# A minibinder against ribosomal protein bL17

A valine set among lysines marks this site on the large ribosomal subunit protein bL17 from Actinomycetes. With a nearby alanine and a pair of leucines, it forms a hydrophobic patch on the target's helices, bordered by charged side chains and loops. The binder was a helical miniprotein of 65 residues.

Target sequence: MPTPKKGPRLGGSASQQKHLLSNMAASLIEHGAIKTTDAKAKVLRPYIEKIITKAKAGTVADRRAVLKLIPHKDVVAYLFDELAPKFENREGGYTRIIKLENRSGDNAPMSQISLVLEETVTSEANRATRAAASKQAEEAKAEEAEATEAEAEETTEEK

Starting binder sequence: DYYPFEYWFDQIERAERLKDEELFLMLLEKMRRDMEINGESDFSRSVYRIILEKYEEVKAENENQ

In silico complex, binder last:
Amino acid sequence: MPTPKKGPRLGGSASQQKHLLSNMAASLIEHGAIKTTDAKAKVLRPYIEKIITKAKAGTVADRRAVLKLIPHKDVVAYLFDELAPKFENREGGYTRIIKLENRSGDNAPMSQISLVLEETVTSEANRATRAAASKQAEEAKAEEAEATEAEAEETTEEK
Amino acid sequence: DYYPFEYWFDQIERAERLKDEELFLMLLEKMRRDMEINGESDFSRSVYRIILEKYEEVKAENENQ
Repeated sequence: MPTPKKGPRLGGSASQQKHLLSNMAASLIEHGAIKTTDAKAKVLRPYIEKIITKAKAGTVADRRAVLKLIPHKDVVAYLFDELAPKFENREGGYTRIIKLENRSGDNAPMSQISLVLEETVTSEANRATRAAASKQAEEAKAEEAEATEAEAEETTEEK
Repeated sequence: DYYPFEYWFDQIERAERLKDEELFLMLLEKMRRDMEINGESDFSRSVYRIILEKYEEVKAENENQ
């Protein structure tokens, strides 16, 4: 039976929260979906949706706040620069939880939590065509955006 | 006075797997006491809500069987 520690708190409740939720959030952002127990998925959902809301706002203060929650610069940069624009047409509901079959052996309730990217009623063929068109448009924009994003990121850096 | 973060999920998952209403009620009491002693956080509030939600789901399942 675990017993609680006595005495003054070291690191506080906020520091303790970073270990579990931060790692799961980083994995969700990196992979777009993770499989975990239903309880963990449901606790993660409000946590990650708050983070995505900050990423949509996209201010320097928001980026710094998210870095305090997820101390992985590469993951946070990917969220703010690549994923957040994909949520612009969505007001909440950035994640989806799908129940999976219970895990063999211990019968644990399992769920997949995933980022809801823009889904259309159109078929997968339209999705593939749109991805190809976006890739072409992105290549053209990448030449200008590379220069612009680099300059914007430099001007938003603190001095 | 502190429980590790993994403790809460381990116990929730166990109570859920066993459909153990009494374990859920014990966990609600422990989380409430933890919040009184150590203060509330976004984590503790979220975990408390999930314990309650799971308890109500299991209670309803047990009543329908």

All structures and outcomes were computed rather than measured, with each change in binding reflecting how a prediction rated that variant's interface.

In the starting model, binder helix 1 laid Phe5, Phe9 and Ile12 across the patch, while helix 3 added Phe43, Val47 and Ile50. The latter two met the valine, target Val43. Every edit was made on the running best, initially the starting binder.

## Helices 1 and 3 around the hydrophobic patch

Glu13Ile/Glu53Asp was predicted to destabilize the complex. Binder Glu13 had hydrogen-bonded to target Thr37, and binder Glu53 had formed a salt bridge with target Lys42. An isoleucine side chain cannot hydrogen-bond, and aspartate has less reach than glutamate. Either could have mattered, but the variant had no reliable pose to inspect.

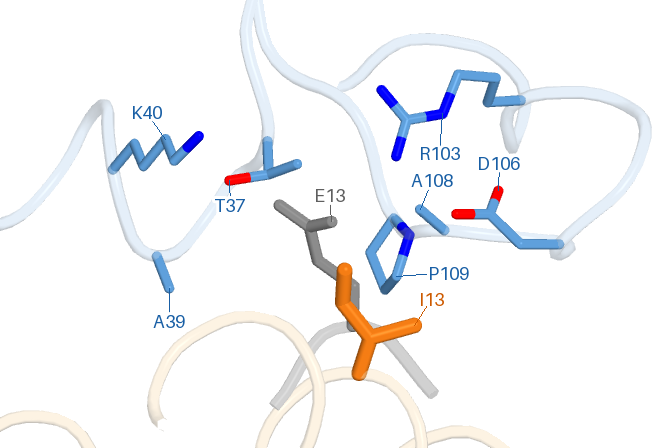
Glu13Ile near target Thr37, Ala39 and Pro109, with the old side chain in gray, the new one in orange and target residues in blue. Each close-up shows one of several predicted models, with close polar atoms joined by dashes; the text counts only contacts that most of the models share.

For Tyr7Phe/Asn38Tyr/Lys54Asp, the predicted effect was negative. Binder Lys54 had lain against target Asp38 and Ala39, pairing its charge with Asp38, so an aspartate there may have brought repulsion. Binder Asn38 had also made a backbone hydrogen bond with target Arg9, whereas binder Tyr7 had no stable partner. The new placement was uncertain, and the edits could not be separated.

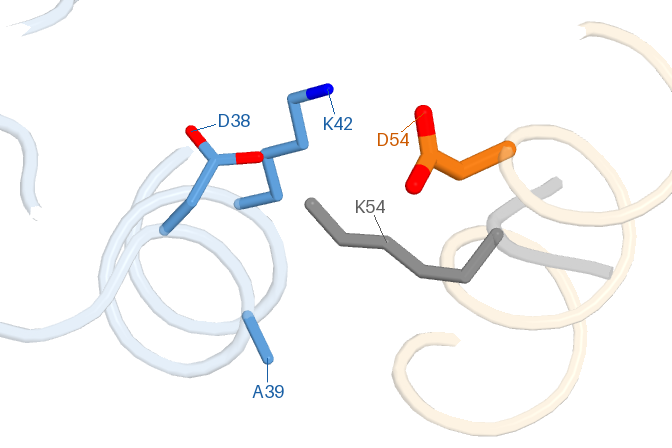
Lys54Asp, overlaid on the earlier pose, beside target Asp38, Ala39 and Lys42.

The single edit Phe5Lys was predicted to be harmful. The binder's ring had rested on target Gln17 and Leu20. Although the variant could not be placed with confidence, a flexible, charged lysine probably made a poor neighbour for the leucine, especially on a target already rich in positive charge.

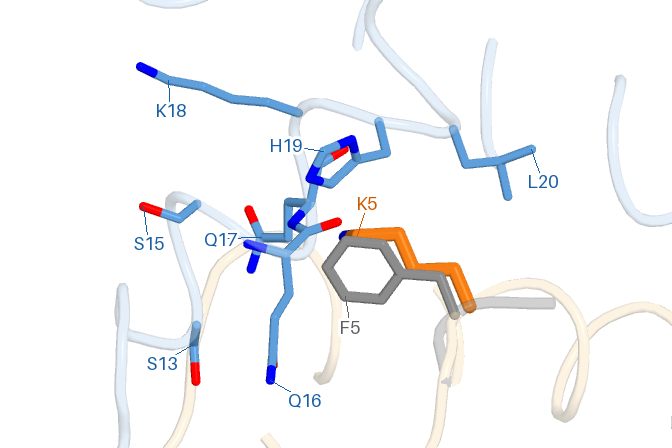
Phe5Lys, superimposed on the earlier pose, near target Gln16, Gln17 and Leu20.

The Ser41Thr/Ile50Trp design was predicted to bind worse. Binder Ser41 had sat in a loop without a steady target contact, while binder Ile50 had fitted against target Lys42 and Val43. Crowding by the much larger tryptophan was a plausible cause, though no dependable pose confirmed it. The starting binder remained the running best.

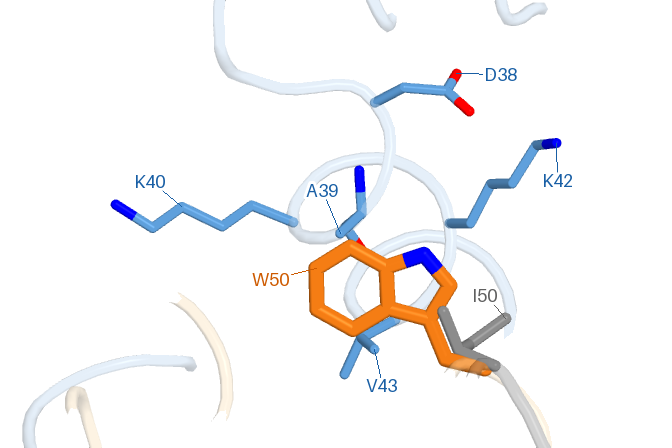
Ile50Trp, laid onto the earlier pose, with target Ala39, Lys42 and Val43.

## The rim near target Pro109 and the target's N-terminal region

Glu13Asp/Ser46Thr was predicted to stabilize the complex and became the running best. Binder Asp13 gave up the glutamate's hydrogen bond to target Thr37, but nestled against both Thr37 and Pro109. Binder Thr46 grazed target Val43 and Pro46, where serine had grazed only Pro46. Elsewhere, binder Glu16 gained a salt bridge to target Lys99, while binder Asp42 and Glu53 lost theirs to target Lys50 and Lys42. A closer fit at the helix 1 rim may have outweighed those losses.

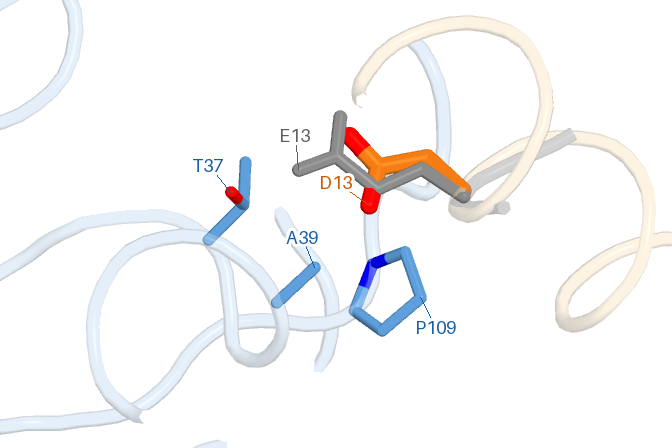
Glu13Asp, with the old binder laid onto the new pose, beside target Thr37, Ala39 and Pro109.

Glu16Asp had a negative predicted effect. The shorter acid on binder helix 1 still touched target Pro109 and still lay near the like charge of target Asp38, but no longer bridged to target Lys99. It seemed to keep the repulsion while losing the attraction. Binder Tyr2 gained contact with target Ser13, and binder Asp42 recovered its bridge to target Lys50, without making up the difference.

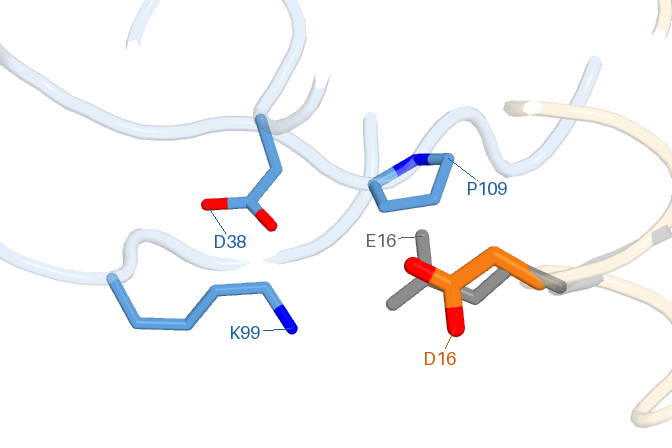
Glu16Asp among target Asp38, Lys99 and Pro109.

With Lys30Ile, the binder was predicted to bind worse. This helix 2 position had lacked a steady partner, and the isoleucine now leaned on target Pro8. The added hydrophobic contact did not explain the result.

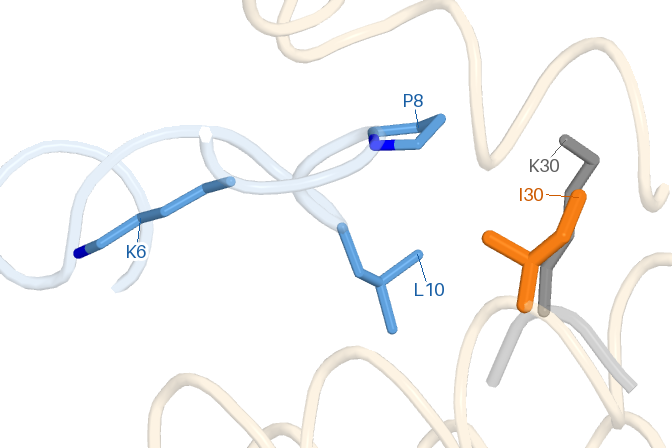
Lys30Ile near target Lys6, Pro8 and Leu10.

Phe5Pro/Asn38Arg/Ile50Val was predicted to be helpful, and all three edits were carried forward. The pose shifted. Binder Phe5 had spanned target Gly11, Gln16, Gln17 and Leu20, whereas Pro5 met only the glutamines. Binder Arg38 lost the asparagine's contact with target Arg9, and binder Val50 reached target Lys42 and Val43, where Ile50 in the running best had reached only Lys42.

Binder Lys54 also settled against target Asp38, while binder Trp8 left target Leu10 and binder Arg17 lost a hydrogen bond to the backbone of target Asp106. Proline suits the first turn of a helix, and smaller side chains may have let the binder seat itself better, but no edit was tested alone.

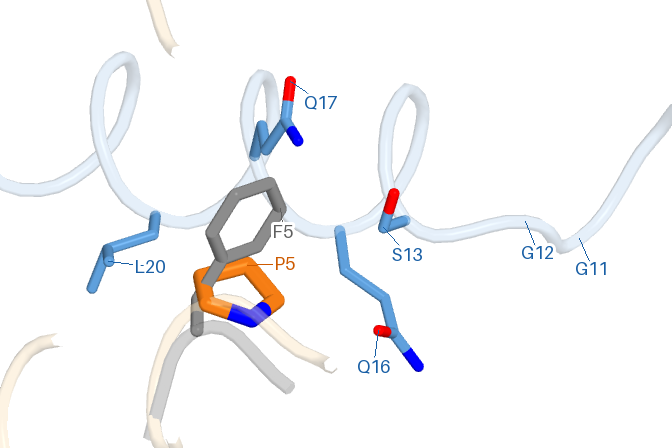
Phe5Pro beside target Gly11, Gln16, Gln17 and Leu20.

## The face of helix 1 and the start of helix 3

Asp13Gly/Glu16Asp/Asp42Glu was predicted to destabilize the complex severely. Binder Asp13 had touched target Thr37 and Pro109, binder Glu16 had shared that proline, and binder Asp42 had paired with target Lys50. No trustworthy pose emerged. Glycine removes side-chain packing and tends to loosen a helix, which may have compounded an edit at position 16 already predicted to be harmful alone.

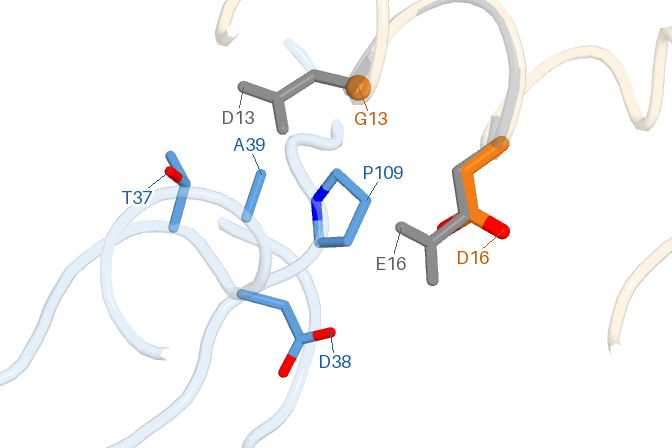
Asp13Gly and Glu16Asp, overlaid on the earlier pose, with target Thr37, Asp38 and Pro109.

The predicted effect of Tyr3Thr/Asp13Pro/Glu16Phe was strongly negative. Binder Tyr3 had only brushed target Ser13, while both replaced acids had rested on target Pro109. Unlike position 5, position 13 lies well inside helix 1, where proline would interrupt backbone hydrogen bonding. That distortion and the bulky phenylalanine were both possible causes, as the new contacts were unresolved.

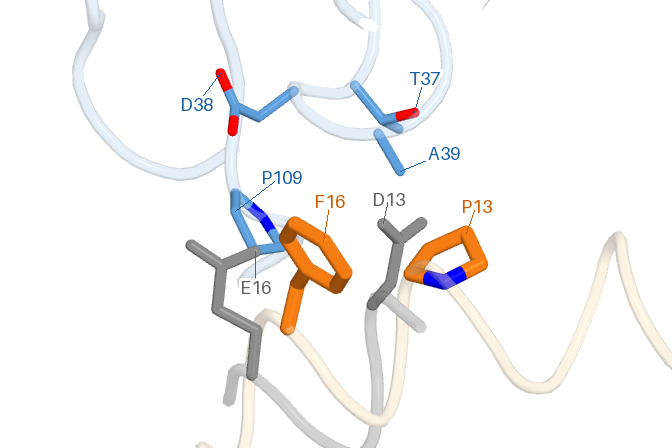
Asp13Pro and Glu16Phe, laid onto the earlier pose, near target Thr37, Asp38 and Pro109.

The design carrying Pro5Asn/Asp13Trp was predicted to bind far worse. It replaced the binder's rigid ring beside target Gln16 and Gln17 with a flexible polar group, and put a large indole where a short acid had met target Thr37 and Pro109. Looser packing at one site or crowding at the other could have accounted for this, but the pose was too uncertain to tell.

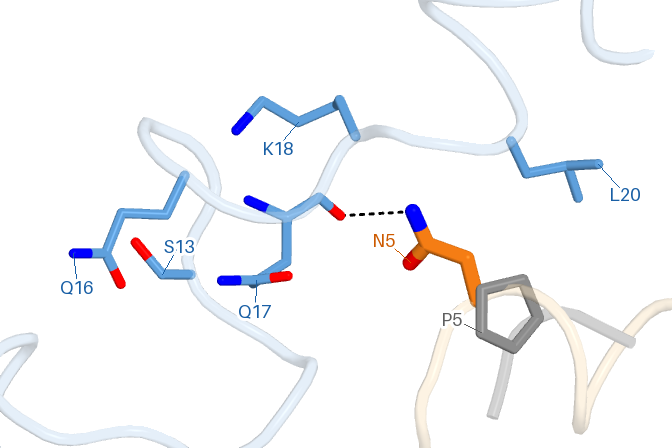
Pro5Asn next to target Gln16, Gln17 and Leu20.

Pro4Asn/Phe9Tyr/Arg17His was predicted to be very harmful. Binder Phe9 had occupied the middle of the site, among target Leu20, Ala39, Lys40 and Val43, where a tyrosine hydroxyl might be buried without a partner. Binder Arg17 had lain along target Asn107 and Pro109, which histidine might not reach, and binder Pro4 had just skimmed target Gln16. There was no credible pose to distinguish these effects.

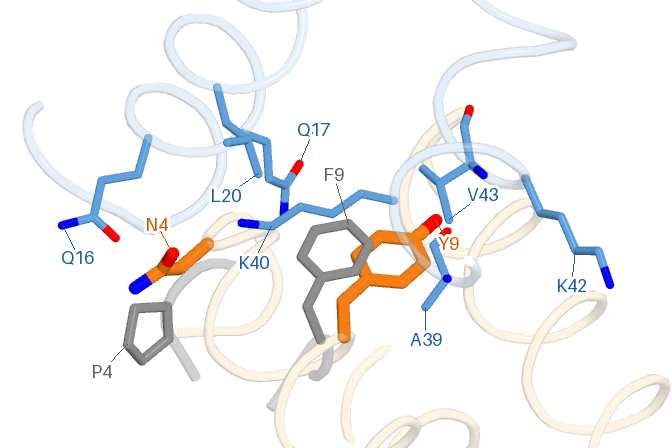
Phe9Tyr and Pro4Asn, superimposed on the earlier pose, with target Gln16, Leu20, Ala39 and Val43.

On its own, Glu16Tyr was predicted to destabilize the complex greatly. In the running best, binder Glu16 touched target Pro109 and sat near target Asp38, no longer showing its bridge to target Lys99. Removing a like charge might have looked attractive, yet the variant had no well-defined placement. This rim seemed to suit a long, flexible acid better than an aromatic ring.

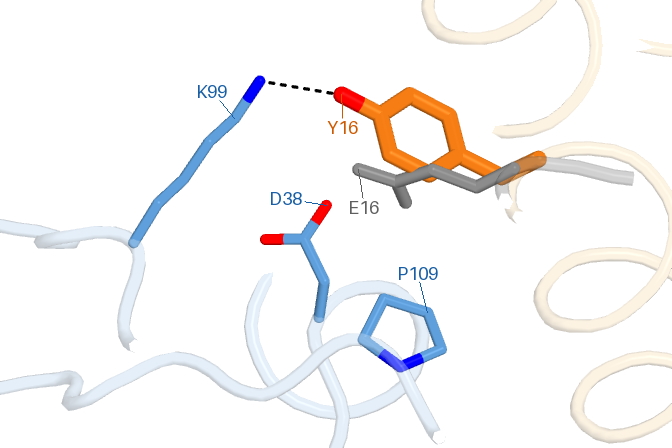
Glu16Tyr among target Asp38, Lys99 and Pro109.

Phe9Trp/Ser41Met/Asp42Asn had a large negative predicted effect. Tryptophan may have been too big for the space binder Phe9 filled between target Leu20 and Val43, and a neutral asparagine could not keep the salt bridge to target Lys50. Binder Ser41 had made only glancing contact with target Gln17. The variant's own contacts could not be read reliably.

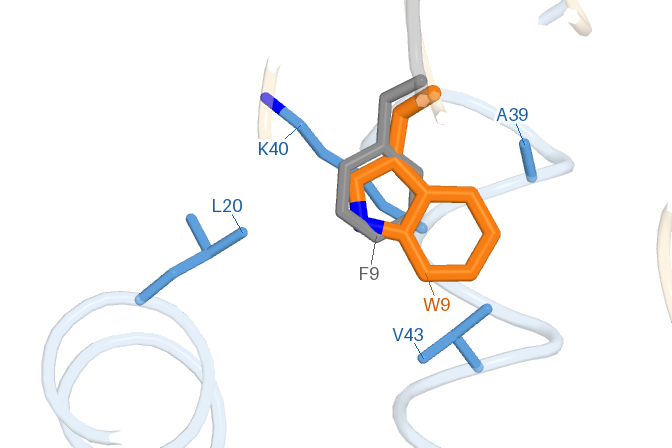
Phe9Trp, overlaid on the earlier pose, among target Leu20, Ala39, Lys40 and Val43.

With Glu16Gln/Phe43Tyr/Glu57Lys, the binder was predicted to bind much worse. Binder Phe43 had lain against target Gln17 and Val43, binder Glu16 against target Pro109, and binder Glu57 at the fringe of target Lys42. The pose was unresolved, but a hydroxyl beside the hydrophobic patch and a more positive binder facing a basic target were both plausible costs.

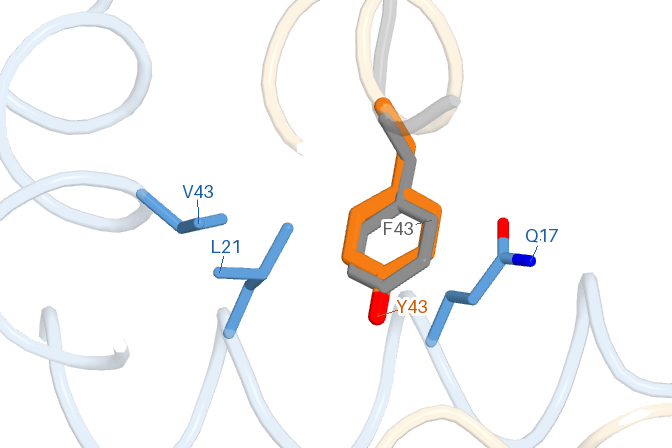
Phe43Tyr, laid onto the earlier pose, beside target Gln17, Leu21 and Val43.

Phe9Tyr/Asp42Asn/Phe43Gly was predicted to be highly harmful, leaving the running best unchanged. Of the binder rings that had flanked target Val43, one gained a hydroxyl and the other was removed, as was the charge facing target Lys50. No convincing pose remained, perhaps because the hydrophobic centre and its polar edge were disturbed together.

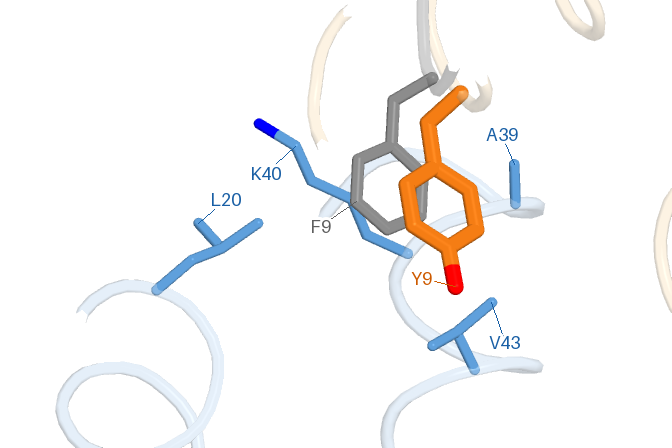
Phe9Tyr, superimposed on the earlier pose, among target Leu20, Ala39, Lys40 and Val43.

## Helix 3 beside target Lys42

For Thr46Ser, the predicted effect was positive, and the restored serine joined the running best. Both side chains rested on target Val43. With serine, binder Phe43 reached target Leu21 and binder Arg49 hydrogen-bonded to the backbone of target Lys42, although binder Lys54 lost its packing against target Asp38. Dropping a methyl group may have let helix 3 settle more comfortably. This hinted that Asp13 had driven the earlier gain from Glu13Asp/Ser46Thr, though the surrounding sequence had since changed.

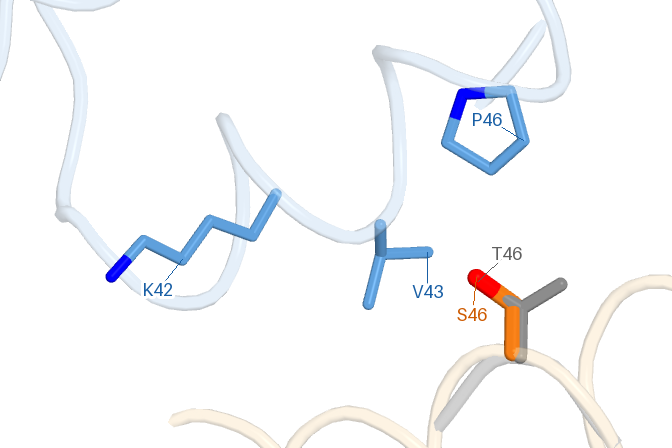
Thr46Ser, with the old binder laid onto the new pose, near target Lys42, Val43 and Pro46.

Tyr7Arg/Arg14Leu/Lys54His was predicted to destabilize the complex sharply. Binder Tyr7 and Arg14 had no consistent target contacts, whereas binder Lys54 had bridged to target Asp38 and touched target Ala39. Histidine, shorter and mostly neutral, would probably lose that bridge. Without a reliable pose, effects of the other edits on the binder's fold also remained possible.

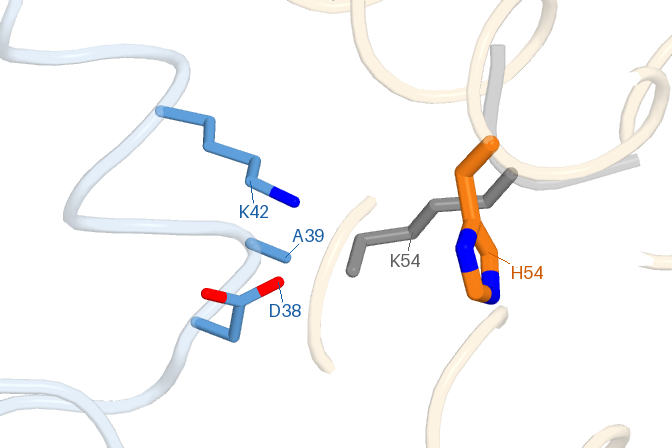
Lys54His, overlaid on the earlier pose, beside target Asp38, Ala39 and Lys42.

## The whole interface

The best design overall carried Phe5Pro/Glu13Asp/Asn38Arg/Ile50Val. It was predicted to bind far better than the starting binder, and its interface was modelled with confidence.

Final binder sequence: DYYPPEYWFDQIDRAERLKDEELFLMLLEKMRRDMEIRGESDFSRSVYRVILEKYEEVKAENENQ

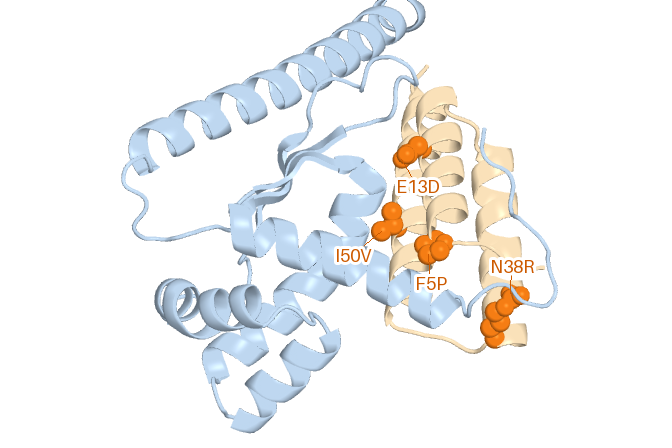
The final complex, with the target in pale blue, the binder in pale orange and the side chains that differ from the start as orange spheres.

The predictions favored a closely fitted hydrophobic centre over target Leu20, Leu21, Ala39 and Val43. The binder supplied it with phenylalanines at 9 and 43, aliphatic side chains at 12, 47 and 50, and a small serine at 46. Proline at binder position 5 sat well against the target's glutamines.

At the rim, the favored binder had a short acid at 13 near target Thr37 and Pro109, and glutamate at 16, which outranked both aspartate and tyrosine in single edits. Binder Asp42 and Lys54 complemented target Lys50 and Asp38, while binder Arg17 and Arg49 reached the target's backbone.

Single edits also argued against lysine at binder position 5 and isoleucine at 30. On the less direct evidence of combined edits, the predictions favored keeping the charges at 42 and 54, and avoiding tyrosine at 9 or 43, tryptophan at 9 or 50, and helix-breaking or bulky hydrophobic residues at 13.